A phenylalanine sits near the tail of uL23, a protein of the bacterial large ribosomal subunit, with a glutamate right beside it. Together with an arginine-bearing strand and several hydrophobic side chains, it forms the site our nanobody addresses.

The target: MHPLEVLRRPVVTEKSVLMAEEGKYVFQTHPNANKMQIKEAVTQAFEVTVLKVNTLTMPGKRRRSRQRGGWESRSKAWKKAIVTLAPGERIELFESP

The starting nanobody: QVQLAESGGGLVQPGGSLRLSCSASGGTSGILVLGWYRQAPGKQRELVASIWTSPASITNYADSVKGRFTISRDNVEKRVYLEMNNLKPEDTAVYYCNAETQRAQYWGQGTQVTVSS

The predicted pose of the binder on its target:
Amino acid sequence: MHPLEVLRRPVVTEKSVLMAEEGKYVFQTHPNANKMQIKEAVTQAFEVTVLKVNTLTMPGKRRRSRQRGGWESRSKAWKKAIVTLAPGERIELFESP
Amino acid sequence: QVQLAESGGGLVQPGGSLRLSCSASGGTSGILVLGWYRQAPGKQRELVASIWTSPASITNYADSVKGRFTISRDNVEKRVYLEMNNLKPEDTAVYYCNAETQRAQYWGQGTQVTVSS
């Protein structure tokens, strides 16, 4: 698995923005990625030092009924990674003007 | 509020190529990820390709399109592209441009791609 294919999307919420003040960043990753692959991917993509990676499997979101009642489906489960950077290092996820 | 407009769909023979374009306007500075999804009749909408705003080197592809499709973006013109090569009948679908911000996802109206002899 190519390192740049490990990271699927950034998880940016009010909570995760606050975690960034503590050097922690949240990503959705490839479900087959392990902690070492995630560490390497973040290191290569952002050129930062990663101290720690925590992972967990998140349940999928229930699909809301829109036009038809009765049938709900759950989106697939996904892997969440919380990456802790060395002090003073940051990841910028928004385009700079 | 982000507004997305797709173009470039059409009818093409198997093995052919198309290039989809999507322009983004409105409040675009908050976009985290741009991408393309597709929905074939009777199927759920699926991710085709995505590209991160920063860094743009992070791209993701569905397994079924790897090596055939390329996503790219032009930050100056606020456009995202999907170059589709070696098209197959199973690529037939409505393709949707997608922009993800911190608070919401935004979608274009879709463009039809039909791969048929």

Every structure and outcome here comes from computation, with no affinity measured. Numbering runs sequentially along each chain, without an antibody scheme.

At the start, the binder's W52 in CDR2 lies against target L7, R8, R9, P10, F27, F46 and L93, while its L32 in CDR1 meets that phenylalanine, F94. Each mutant changes the binder and is compared with the reference, the best design so far.

Do L32A and I58D compromise recognition of the target?

Prediction: Yes, severely. In the reference, L32 covers target V12, L93 and F94, and I58 covers target L7, A45 and F46. The mutant has no reliable pose. Shrinking one hydrophobic side chain and charging the other plausibly undermines both patches.

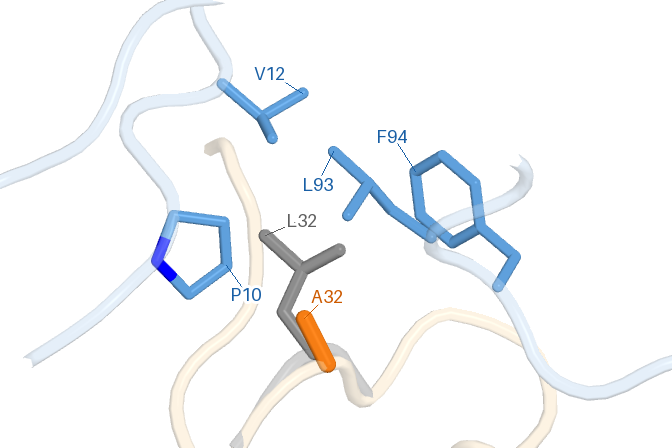
L32A overlaid on the reference pose near target V12, L93 and F94, with the old side chain gray, the new one orange and the target blue. These views use one predicted model apiece and draw its polar contacts as dashes; the description keeps to bonds found in a majority of the models.

Do A56S and Q102R tend to improve or spoil binding?

Prediction: They seem to do neither. Position 56 has no steady contact either way, and arginine at 102 rests on target V12 as glutamine does, without finding a salt bridge. The reference stays.

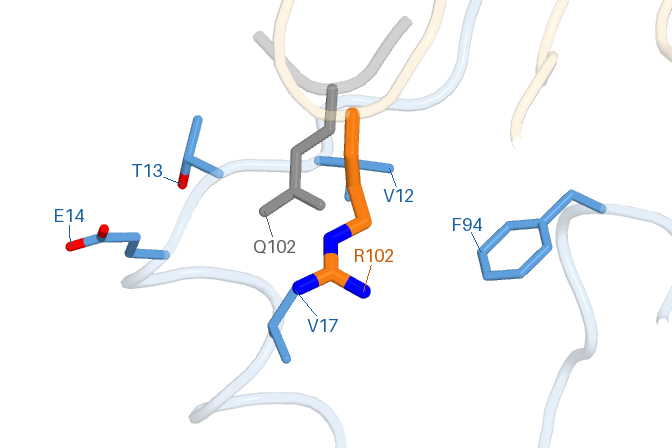
Q102R near target V12, T13 and E14.

Are T53Y and R103Y a help, a hindrance or neither?

Prediction: A help, and both carry forward. Y53 keeps threonine's contact with target E95 and adds a backbone-to-backbone hydrogen bond to it. Y103 gives up arginine's salt bridge to target E14 and has no steady partner here. Better seating against the target's tail may outweigh that loss, though neither change is tested alone.

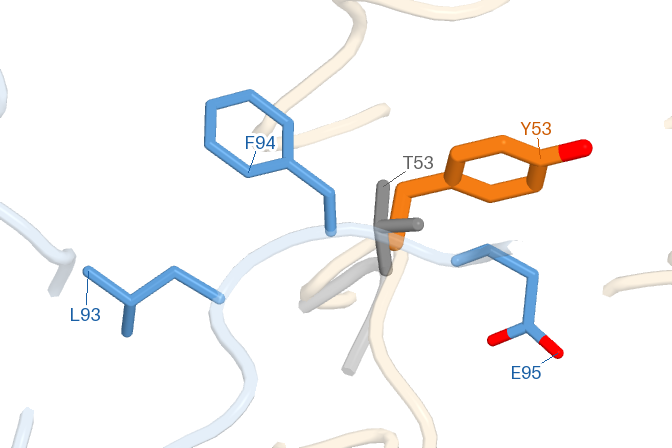
T53Y beside target L93, F94 and E95.

What happens to binding with Y53R and P55G?

Prediction: It decreases. In the new reference, Y53 holds target E95 and P55 leans on target E92. Arginine might seem a natural partner for glutamate, but no dependable pose emerges. Losing the ring or loosening the loop with glycine could be responsible.

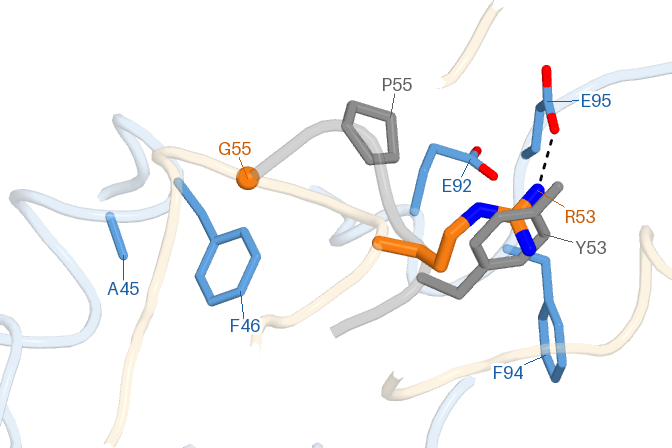
Y53R and P55G near target E92, F94 and E95.

Could G30D and P55I weaken the interaction?

Prediction: Yes, likely by a lot. G30 only grazes target F94, and P55 meets target E92. The mutant cannot be placed with confidence, but aspartate would bring negative charge toward an already acidic tail.

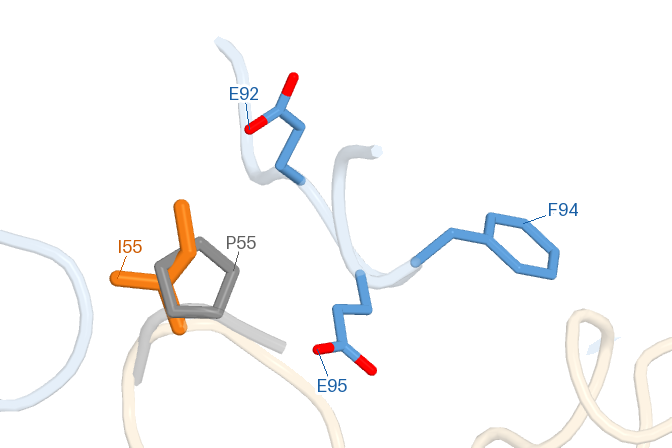
P55I near target E92, F94 and E95.

How does the mutant with I31W and A56M fare?

Prediction: It fares worse. Tryptophan at 31 brushes target F94 just as isoleucine does, while methionine at 56 loses alanine's contact with target F46. Despite some new contacts elsewhere, binder I58 also leaves F46, and binder R73 loses its salt bridge to target E95. The extra bulk may unseat CDR2.

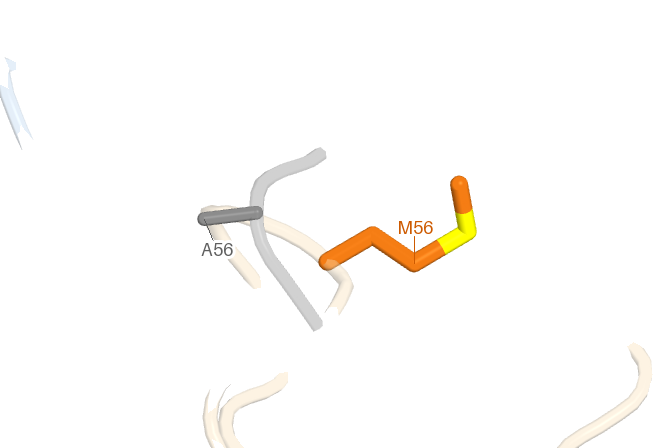
A56M, with the reference overlaid on the mutant's pose and no target residue close enough to draw.

Do P55H and E100K compromise recognition?

Prediction: Yes, badly, with no trustworthy pose. Histidine replaces the proline next to target E92, and lysine replaces the CDR3 glutamate that forms a salt bridge with target R9. Turning that attraction into repulsion is the likelier culprit.

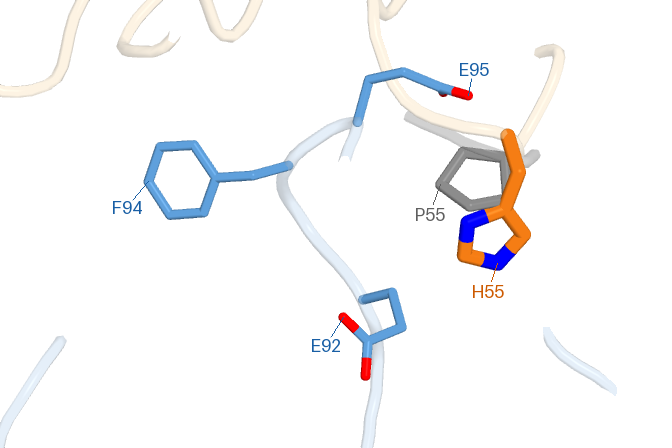
P55H overlaid on the reference pose near target E92, F94 and E95.

Do L32V, W52I and E100D together improve or spoil binding?

Prediction: They tend to spoil it heavily. All three shorten an interface side chain: L32 on target P10, V12 and F94, W52 across the middle of the site, and E100 opposite target R9. No convincing pose remains. Isoleucine probably cannot cover the surface that tryptophan spans, though the blame may be shared.

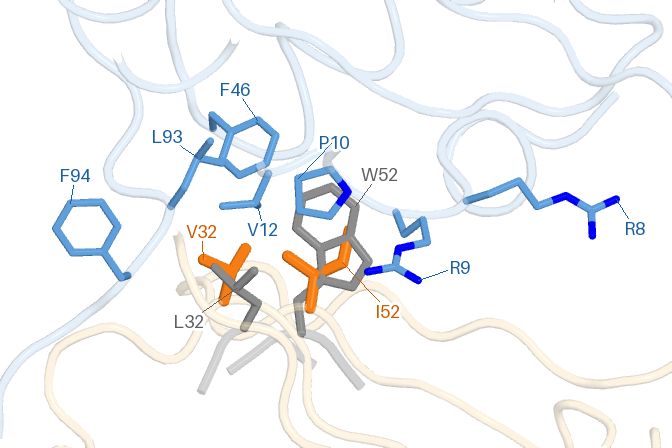
W52I and L32V near target R8, P10, V12, F46 and F94.

What is the verdict on S54T, P55Y and T59M?

Prediction: A major hindrance. In the reference, S54 touches target L93, P55 touches target E92, and T59 skims target L4. Enlarging all three may crowd CDR2, but without a settled pose the contacts cannot tell us.

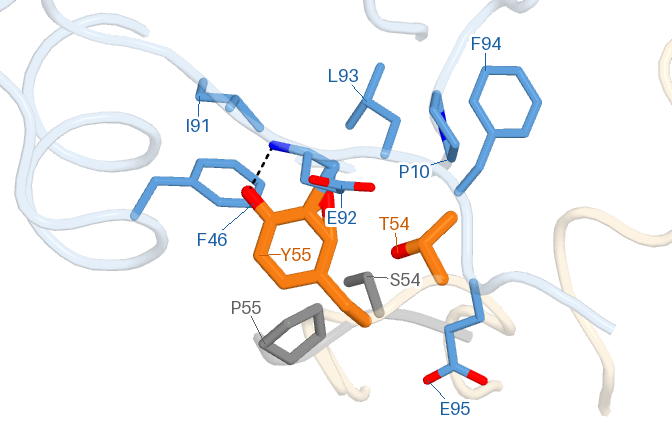
P55Y and S54T near target E92, L93 and F94.

What happens if we introduce V33W, Y53W and E100W?

Prediction: Binding drops steeply, and the pose becomes uncertain. Tryptophans replace V33 on target P10, Y53 on target E95 and E100 opposite target R9. That removes a salt bridge and probably adds more bulk than the site can hold.

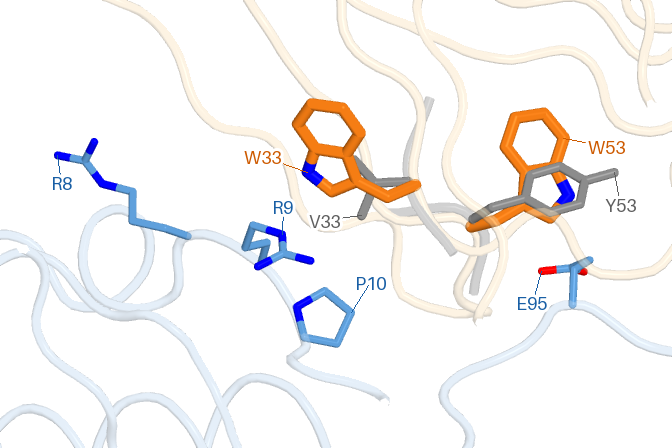
V33W and Y53W overlaid on the reference pose near target R9, P10 and E95.

Could S29N, I58F and Q102L weaken the interaction?

Prediction: Yes, they likely weaken it. S29 is marginal, at the edge of target F94 and E95, while Q102 lies on target V12 and I58 fits against target L7, A45 and F46. A rigid ring may suit that last patch poorly, but there is no reliable pose to check.

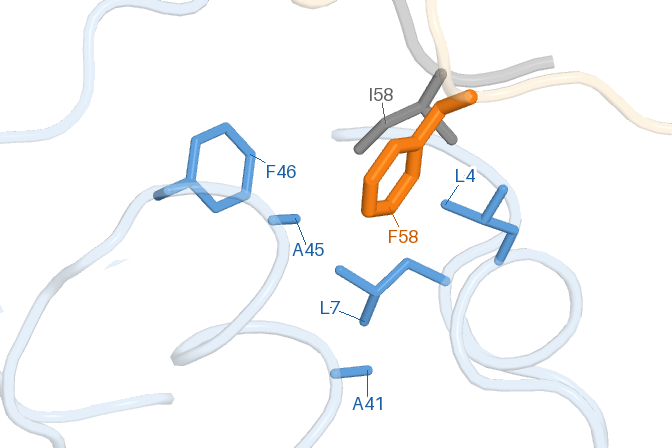
I58F near target L7, A45 and F46.

How do S29N and Y53D compare with the reference?

Prediction: They fare worse. N29 remains peripheral, barely reaching target F94. D53 keeps the backbone hydrogen bond to target E95, but swaps tyrosine's packing for a negative charge close to that glutamate. Repulsion is a reasonable explanation.

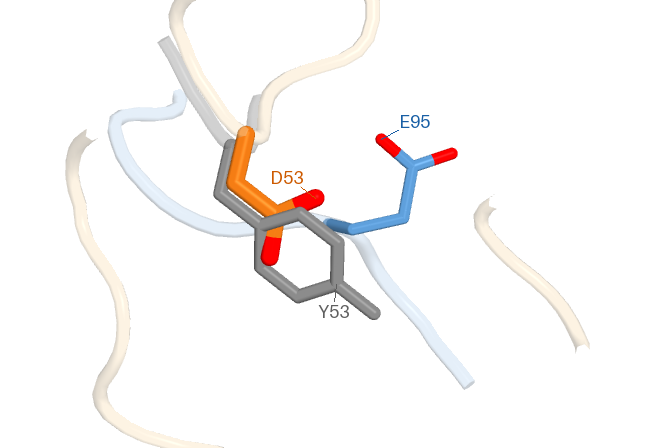
Y53D beside target E95.

Do S29H and L32M compromise recognition?

Prediction: Yes, greatly, leaving no credible pose. S29 has little contact to lose, whereas L32 nestles against target P10, V12 and F94. Methionine is hydrophobic too, so if position 32 is responsible, shape probably matters.

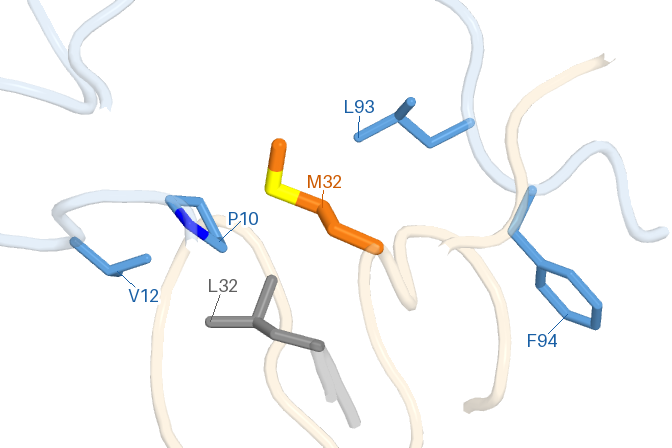
L32M near target P10, V12 and F94.

Do L32F and A56D tend to improve or spoil binding?

Prediction: They spoil it considerably, and the mutant's placement is unclear. Phenylalanine may be too broad for leucine's spot by target P10, V12 and F94. Aspartate, meanwhile, puts a charge where alanine touches the ring of target F46.

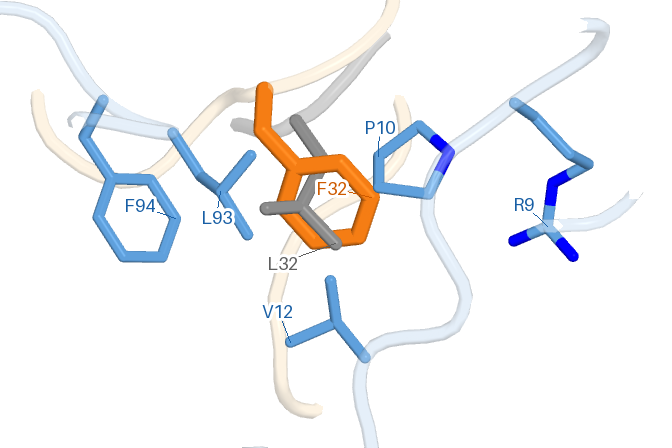
L32F near target P10, V12 and F94.

Are S29I, I31V and L32I a help, a hindrance or neither?

Prediction: A help, and all three join the reference. I29 has no steady contact, V31 still grazes target F94, and I32 keeps leucine's partners, target P10, V12 and F94. Binder Q102 gains target T13. These small differences hardly explain the gain, though CDR1 may fit a little more snugly.

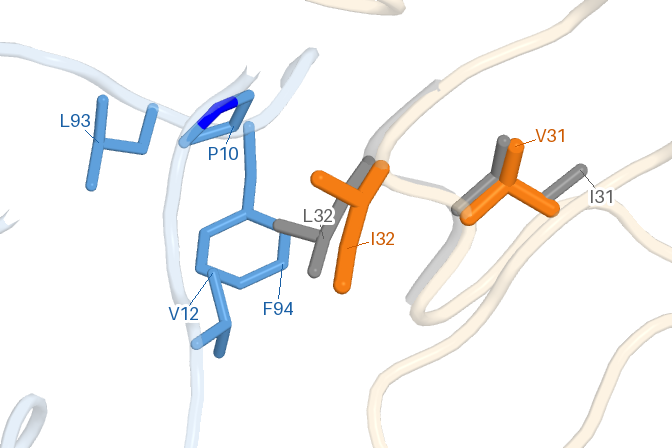
L32I and I31V near target P10, V12 and F94.

What happens to binding with P55R and Q102M?

Prediction: It increases, and both changes are kept. R55 drops proline's contact with target E92 and has no steady partner. M102 extends glutamine's reach from target V12 and T13 to E14.

The contacts also shift at the target's tail. Binder I29 now lies on target E95 and P97, and the backbone hydrogen bond to E95 passes from binder Y53 to G30. Binder K66 and R73 lose their salt bridges to target E5 and E95. Either change could drive the gain, but proline at 55 is evidently dispensable.

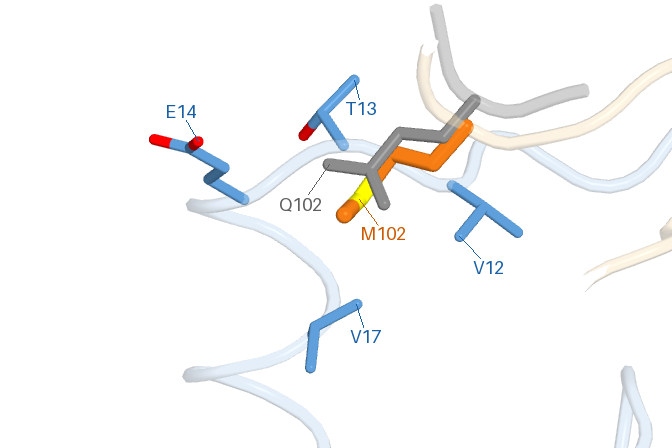
Q102M near target V12, T13 and E14.

Could I32V and I58L weaken the interaction?

Prediction: Yes, likely by a wide margin, so the reference stands. V32 still meets target P10, V12 and F94, and L58 still meets target L7, A45 and F46. Yet hydrogen bonds disappear between binder N60 and the target L7 backbone, and between binder Y103 and target E14, a bond the reference has by now acquired. Subtle changes in shape may shift the whole binder, though the contacts leave the size of the drop unexplained.

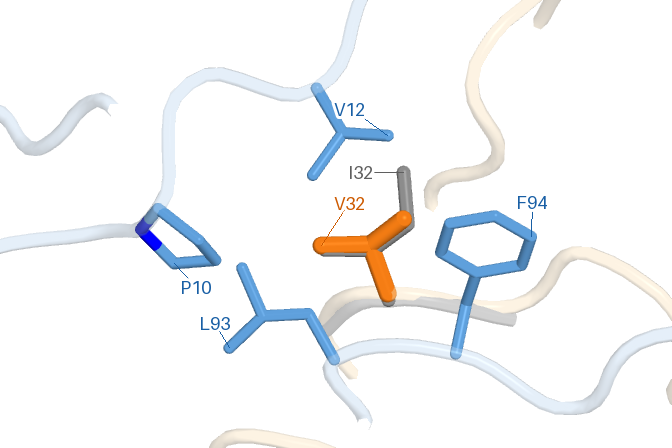
I32V near target P10, V12 and F94.

The best design carries S29I, I31V, L32I, T53Y, P55R, Q102M and R103Y. It is predicted to be far better than the start, with moderate confidence in its interface.

Its sequence: QVQLAESGGGLVQPGGSLRLSCSASGGTIGVIVLGWYRQAPGKQRELVASIWYSRASITNYADSVKGRFTISRDNVEKRVYLEMNNLKPEDTAVYYCNAETMYAQYWGQGTQVTVSS

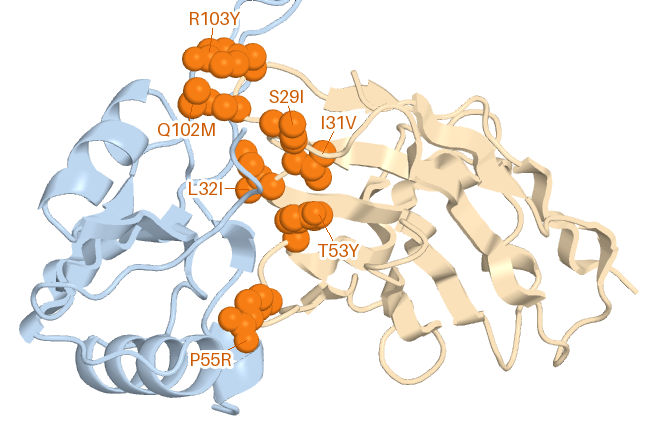
The final complex, with the target pale blue, the binder pale orange and the changed side chains as orange spheres.

So what does this target want? The predictions favor a closely fitted hydrophobic core. Binder W52 spans the target's R8–P10 strand and F46, with a hydrogen bond to the R8 backbone. Binder I32 sits on target P10, V12 and F94, and binder I58 on target L7, A45 and F46. Small binder residues, V33, S54 and A56, fill in around them.

At the rim, the predictions favor glutamate at binder position 100 for target R9, tyrosine at 53 for target E95, and methionine at 102 along target V12 to E14, with binder Y103 also meeting E14. CDR1 adds packing and hydrogen bonds to the target's tail.

They disfavor negative charge near target E95 or F46, giving up the salt bridge to target R9, and extra bulk at binder positions 33, 56 and 58. Even modest swaps in the core deserve caution. Since every mutant combines changes, these preferences are inferences about each position.